# Mutating a nanobody against bacterial uracil-DNA glycosylase

The target is a bacterial uracil-DNA glycosylase, possibly a single domain of it.

Target sequence: MAMLINLTAVKYCAFCKYWWDPACQYIKPNINTQWYIEPSGRCRCIKRGTDTLANQTCQNYICKIEL

Starting nanobody, numbered sequentially along the chain: QVQLVESGGGLVQAGGSLRLSCAASGFTDSRLYAHWYRQAPGKEREWVAAIDIKDGDTHYADSVKGRFTISRDNAKNTVYLQMNSLKPEDTAVYYCNVNAFSARYGGNSYWGQGTQVTVSA

Here is the predicted structure of the unmutated complex.
Amino acid sequence: MAMLINLTAVKYCAFCKYWWDPACQYIKPNINTQWYIEPSGRCRCIKRGTDTLANQTCQNYICKIEL
Amino acid sequence: QVQLVESGGGLVQAGGSLRLSCAASGFTDSRLYAHWYRQAPGKEREWVAAIDIKDGDTHYADSVKGRFTISRDNAKNTVYLQMNSLKPEDTAVYYCNVNAFSARYGGNSYWGQGTQVTVSA
Repeated sequence: MAMLINLTAVKYCAFCKYWWDPACQYIKPNINTQWYIEPSGRCRCIKRGTDTLANQTCQNYICKIEL
Repeated sequence: QVQLVESGGGLVQAGGSLRLSCAASGFTDSRLYAHWYRQAPGKEREWVAAIDIKDGDTHYADSVKGRFTISRDNAKNTVYLQMNSLKPEDTAVYYCNVNAFSARYGGNSYWGQGTQVTVSA
């Protein structure tokens, strides 16, 4: 179930450079800073060393998309 | 148009070193994350190393930590993989991958053709 999110308003793991989704299967662009995420996506965060959901947040967040 | 060209593969004895290069061209208005992957005959492709092209941040698979170094030269649009202390189990085709992220164009993934690395006992 994809959600439409303004990526400037959140610090979700799905947009984090440390969240290991190399195939980009859980995010998809819409318009400008609006992106879809699949909130049920689960991947390894290579900074934390554990898996997280796409819509979890963390202190090490760095957005992988250039604004 | 985007192009990735790997080079530097070859035959080397165990304990030796090789440096792979991935020359990139055609990228615009995107944040780039480069990776090396490898695939040995009969095995799944496996991730080896990653670098954030903008800030130089690097990450490695456990099997190569301490032996391999990923780096970049942004003036030459080239990503490198320095492979030291090579073992026969490092034998594989090595692939360069670049993931490009743009708020305008979204996420795109690009792959090179691969370069063969063979490590003899």

All structures here are computed, and every verdict on binding comes from a predicted score for the interface, not a measurement.

## 1. p.Asp52Gln

What happens when Asp52 in the binder's CDR2 becomes a longer, neutral glutamine?

Result: The mutant is inferior by the score, so the starting design remains the baseline. Neither can be placed reliably on the target, leaving no contacts to explain the difference.

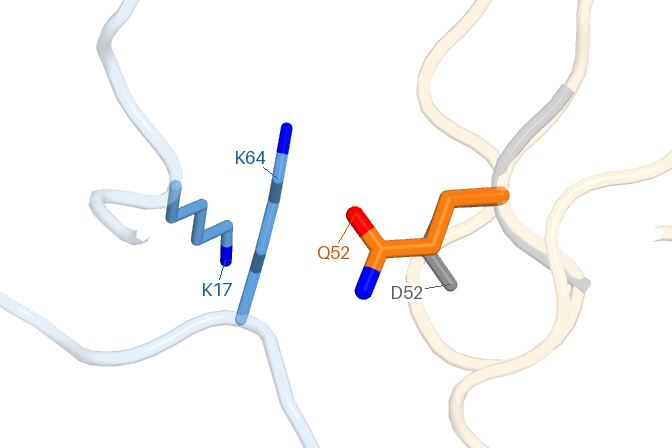
The p.Asp52Gln site near target Lys17 and Lys64, with the old binder laid onto the new pose (old side chain gray, new orange, target residues blue). The close-ups each come from a single predicted structure, whose polar contacts are dashed; the description keeps to bonds found in a majority of the models.

## 2. p.Asp57Ala

Does it matter if another CDR2 aspartate loses its carboxylate?

Result: The mutation is predicted to be tolerated, but is not kept. The binding position stays uncertain, so this says little about Asp57 in a settled interface.

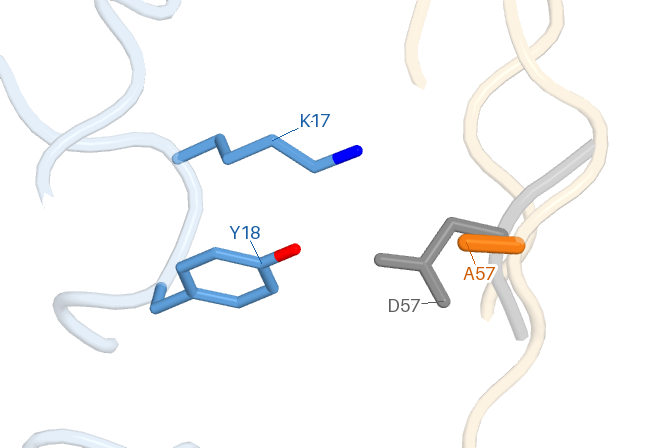
The p.Asp57Ala site with target Lys17 and Tyr18.

## 3. p.Ser109Arg

What does a long, positive side chain do in CDR3?

Result: This mutant ranks higher and becomes the baseline. A credible pose emerges, with Arg109 hydrogen-bonding to the backbone of target Ala23 and lying against Ala23 and Cys24. Arginine's reach probably supplies an anchor that serine cannot.

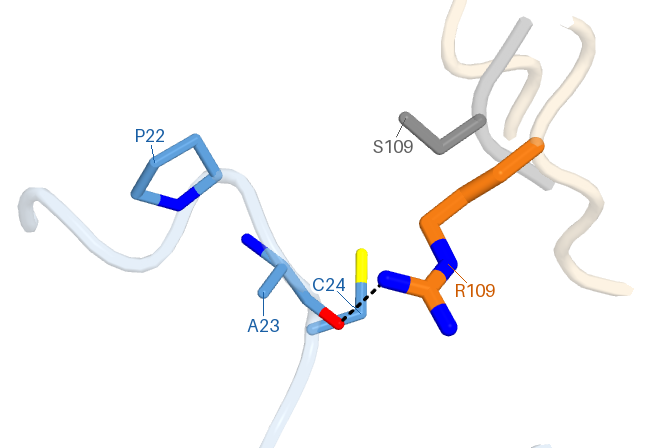
The p.Ser109Arg site with target Pro22, Ala23 and Cys24.

## 4. p.Ser102Glu

Can glutamate replace Ser102 in CDR3?

Result: The mutation is expected to reduce affinity sharply. Serine only grazes target Trp35, Ile65 and Glu66, yet with glutamate the pose becomes unreliable. Extra bulk, and perhaps repulsion from Glu66, may be responsible.

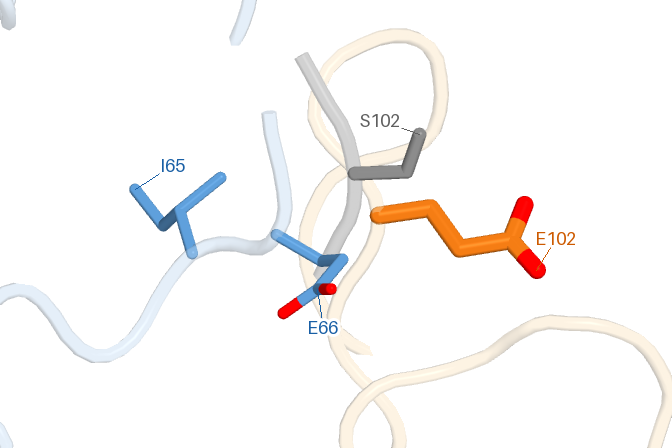
The p.Ser102Glu site with target Ile65 and Glu66.

## 5. p.Tyr33Phe

What follows when Tyr33 in CDR1 loses its hydroxyl?

Result: The mutant is superior by the score and is carried forward. Phenylalanine gives up a hydrogen bond to the backbone of target Lys64, but still rests against Lys17 and Lys64.

Binder Arg31 gains a hydrogen bond to the target's Cys63 backbone, while binder His35 and Ala103 meet target Trp20 and Asn32, respectively. Binder Lys54 loses its salt bridge to target Glu66, and binder Phe101 leaves target Trp35. Removing the hydroxyl may let the interface settle more favorably.

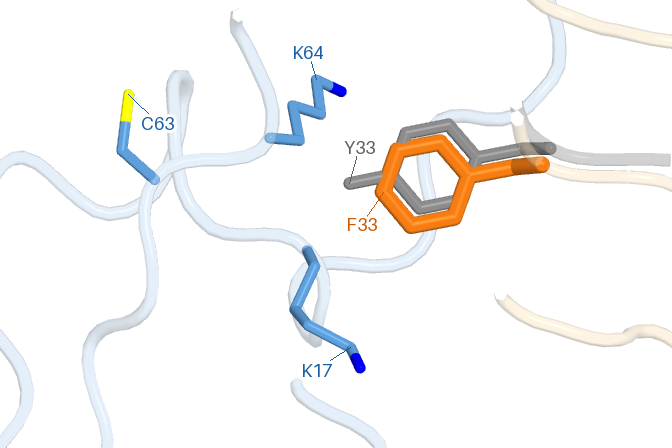
The p.Tyr33Phe site with target Lys17, Cys63 and Lys64.

## 6. p.Arg31Lys

Is one positive residue as good as another in CDR1?

Result: Lysine is predicted to be severely damaging, and no dependable pose remains. Despite sitting near the like charge of target Lys17, arginine bonds to the Cys63 backbone and packs against Lys64 and Glu66. Its flat guanidinium group apparently offers more than charge.

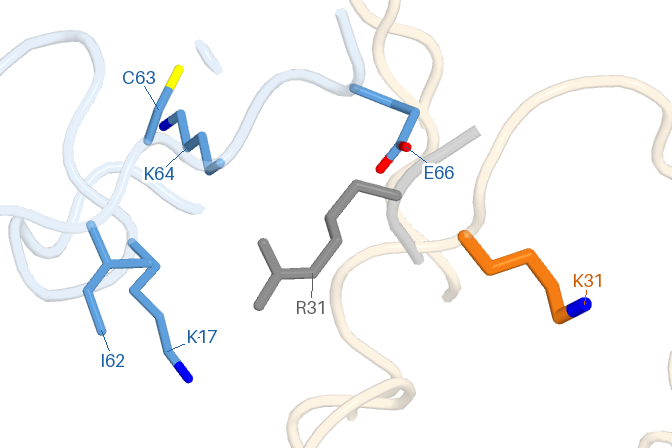
The p.Arg31Lys variant laid onto the earlier pose, with target Lys17, Ile62, Cys63, Lys64 and Glu66.

## 7. p.Phe33Gly

What if binder position 33 has no side chain?

Result: The mutant ranks far lower and cannot be docked with confidence. Glycine has nothing to replace the ring lying against target Lys17 and Lys64. Both tyrosine and phenylalanine provide that surface, suggesting that the ring supports the pose.

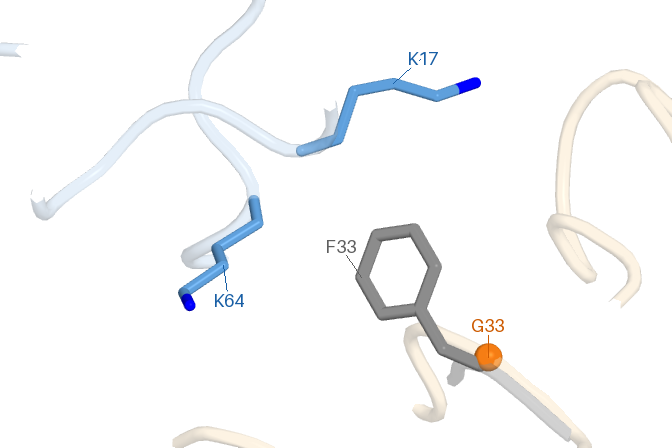
The p.Phe33Gly variant laid onto the earlier pose, with target Lys17 and Lys64.

## 8. p.Ala50Val

How does a branched side chain fare at CDR2 position 50?

Result: The score is essentially unchanged, and the baseline keeps alanine. Either residue touches target Trp20. Binder Lys54 regains its salt bridge with target Glu66 while binder Ala103 leaves target Asn32, changes that may offset each other.

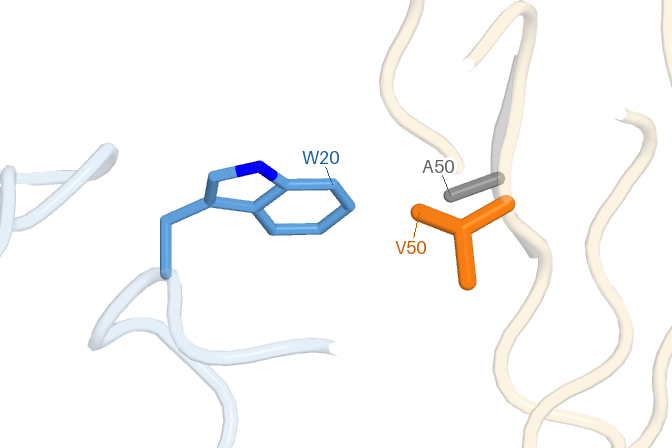
The p.Ala50Val site with target Trp20.

## 9. p.Arg31Gly

What happens if binder Arg31 is reduced to glycine?

Result: A large drop in affinity is expected. A backbone hydrogen bond to target Lys17 replaces arginine's contacts with Cys63, Lys64 and Glu66. Binder Phe33 moves from target Lys64 to Trp20 and Ile46, and binder Phe101 meets target Trp35, but binder Asp52 and Asp55 lose their hold on target Lys17. As with lysine, arginine's anchoring seems to be missed.

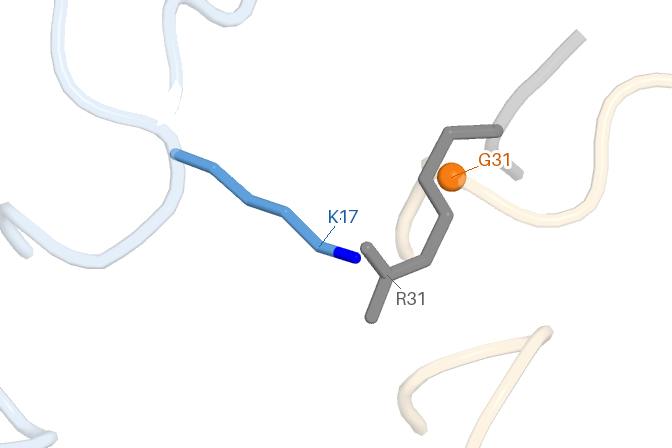
The p.Arg31Gly site with target Lys17, the old binder laid onto the new pose.

## 10. p.Ala103Tyr

How does an aromatic ring compare with alanine at CDR3 position 103?

Result: It is inferior by the score. Both residues contact target Asn32, Thr33 and Leu67 and pair with the Glu66 backbone. Binder Arg109 gains packing on target Pro22, but binder Phe101 loses its own backbone bond to Glu66. The bulk may disturb the loop's alignment.

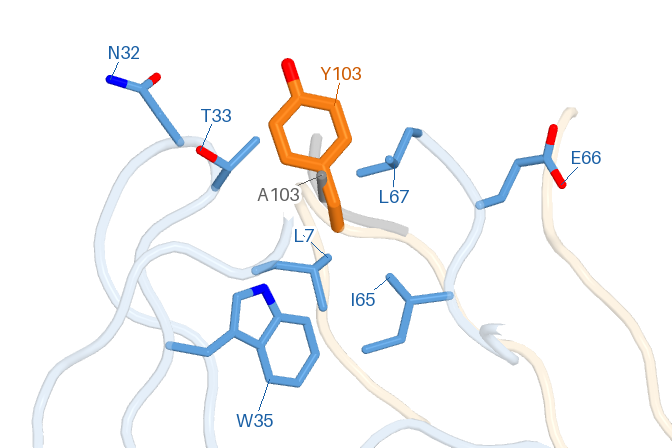
The p.Ala103Tyr site with target Leu7, Asn32, Thr33, Trp35, Ile65, Glu66 and Leu67.

## 11. p.Phe101Leu

Must CDR3 position 101 be aromatic?

Result: Leucine is predicted to be tolerated, though the baseline retains phenylalanine. Leucine no longer reaches target Ile27, but keeps Cys24, Lys64, Ile65 and the backbone bond to Glu66, which binder Lys54 now also engages through a salt bridge. A sizeable hydrophobic side chain appears sufficient.

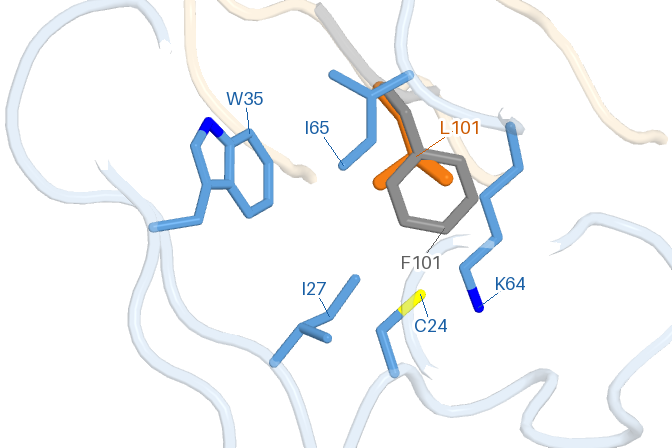
The p.Phe101Leu site with target Cys24, Ile27, Trp35, Lys64 and Ile65.

## 12. p.Asp55Arg

What does reversing a CDR2 charge do?

Result: The mutant ranks much lower. Aspartate forms a salt bridge with target Lys17, whereas arginine finds no stable partner and would probably be repelled. Binder Arg31 also moves away from target Lys17, Cys63 and Lys64. New packing by binder Tyr37 and Trp47 on target Pro22, and binder His59 on target Trp20, does not compensate.

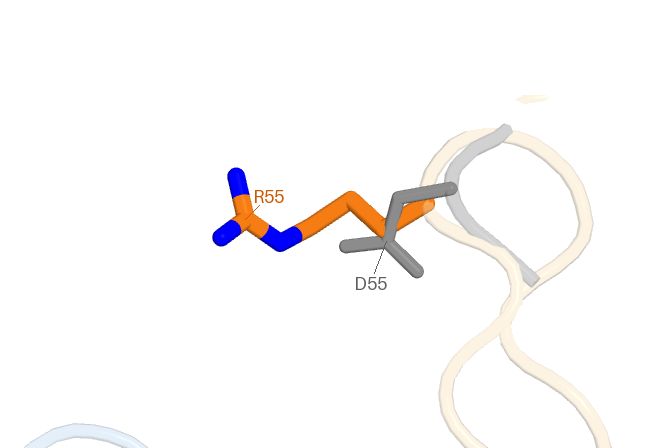
The p.Asp55Arg site, the old binder laid onto the new pose, with no target residue close enough to draw.

## 13. p.Ser102Asp

How does a shorter acid fare at binder position 102?

Result: It is predicted to be strongly damaging. Serine's light contacts disappear and the pose shifts, separating binder Arg31 from target Lys64 and Glu66, and binder Asp52 from its packing on target Lys17. Shortening the acid evidently does not make it fit.

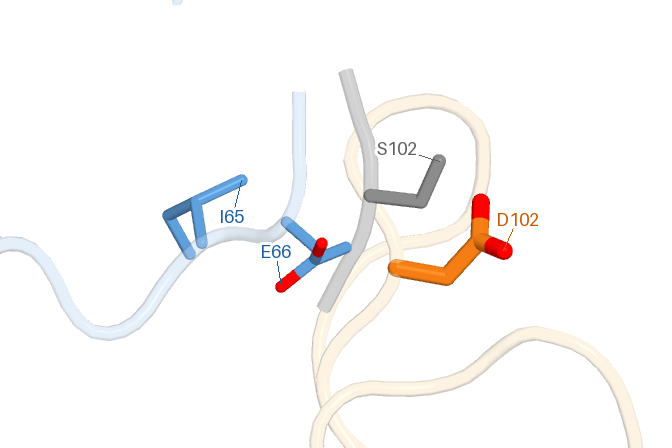
The p.Ser102Asp site with target Ile65 and Glu66.

## 14. p.Gly107Leu

What happens when Gly107 in CDR3 gains a hydrophobic side chain?

Result: The mutation is expected to enhance affinity greatly, and this mutant becomes the baseline. Glycine merely brushes target Pro29 and Trp35, whereas leucine packs against both, along with Cys24 and Ile27. It probably buries a nonpolar patch that glycine leaves open.

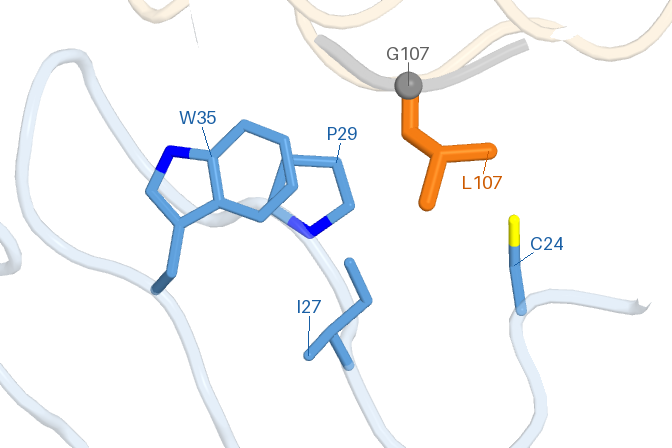
The p.Gly107Leu site with target Cys24, Ile27, Pro29 and Trp35.

## 15. p.Ser102Thr

Can neutral threonine stand in for binder Ser102?

Result: The mutant is far inferior by the score. Threonine skims the same target residues as serine, and binder Phe101 loses target Ile27, which hardly explains so large a drop. Charge cannot account for all three substitutions here; limited room or a preferred loop shape might.

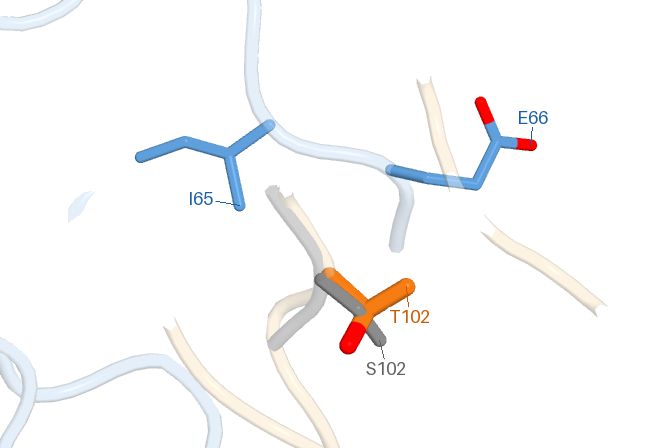
The p.Ser102Thr site with target Ile65 and Glu66.

## 16. p.Leu107Pro

Does proline serve as well as leucine at binder position 107?

Result: It ranks far lower. Proline keeps target Cys24, Pro29 and Trp35 but misses Ile27. Binder Phe101 also loses Ile27, while binder Ala50 and Ala103 leave target Trp20 and Asn32, respectively. Like glycine, proline probably lacks the necessary reach, and its rigid backbone may distort the loop.

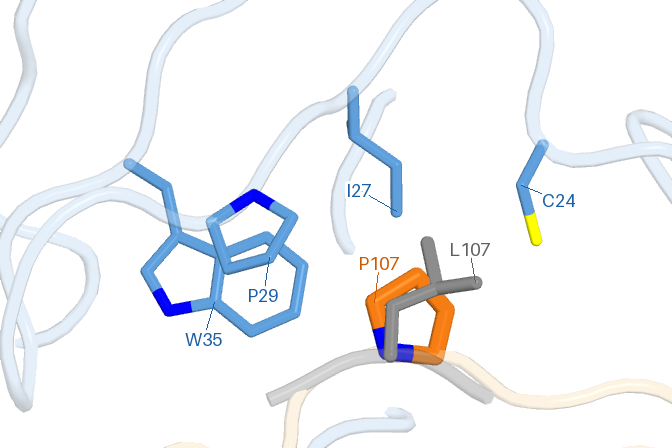
The p.Leu107Pro site with target Cys24, Ile27, Pro29 and Trp35.

## What this target wants from a binder

The best design, mutant 14, combines p.Ser109Arg, p.Tyr33Phe and p.Gly107Leu. It ranks far above the start and has a confidently predicted interface.

Final sequence: QVQLVESGGGLVQAGGSLRLSCAASGFTDSRLFAHWYRQAPGKEREWVAAIDIKDGDTHYADSVKGRFTISRDNAKNTVYLQMNSLKPEDTAVYYCNVNAFSARYGLNRYWGQGTQVTVSA

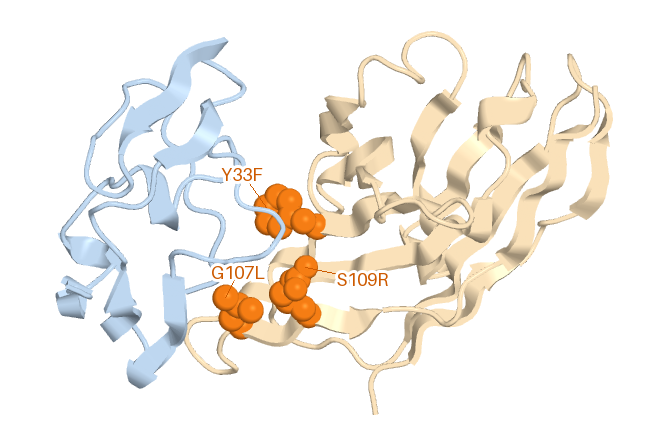
The final complex, target pale blue and binder pale orange, with side chains that differ from the start as orange spheres.

In CDR3, the predictions favor leucine at 107 against target Cys24, Ile27, Pro29 and Trp35, with phenylalanine or leucine at 101. They favor serine at 102 and a small alanine at 103, where the backbone, like that of 101, pairs with target Glu66. Arg109 supplies a hydrogen bond to the target's backbone, at Pro22 in the final model.

In CDR1, they favor Arg31 reaching the target's Cys63 backbone and Phe33 against target Lys17 and Lys64. In CDR2, binder Asp52, Asp55 and Asp57 form salt bridges with target Lys17, though only Asp55 is tested in a settled pose. Binder His35, Trp47, Ala50 and His59 cover target Trp20, with valine also tolerated at 50.

The predictions argue against lysine or glycine at binder position 31, glycine at 33, a positive charge at 55, anything tried that is larger than serine at 102, a bulky ring at 103, and glycine or proline at 107.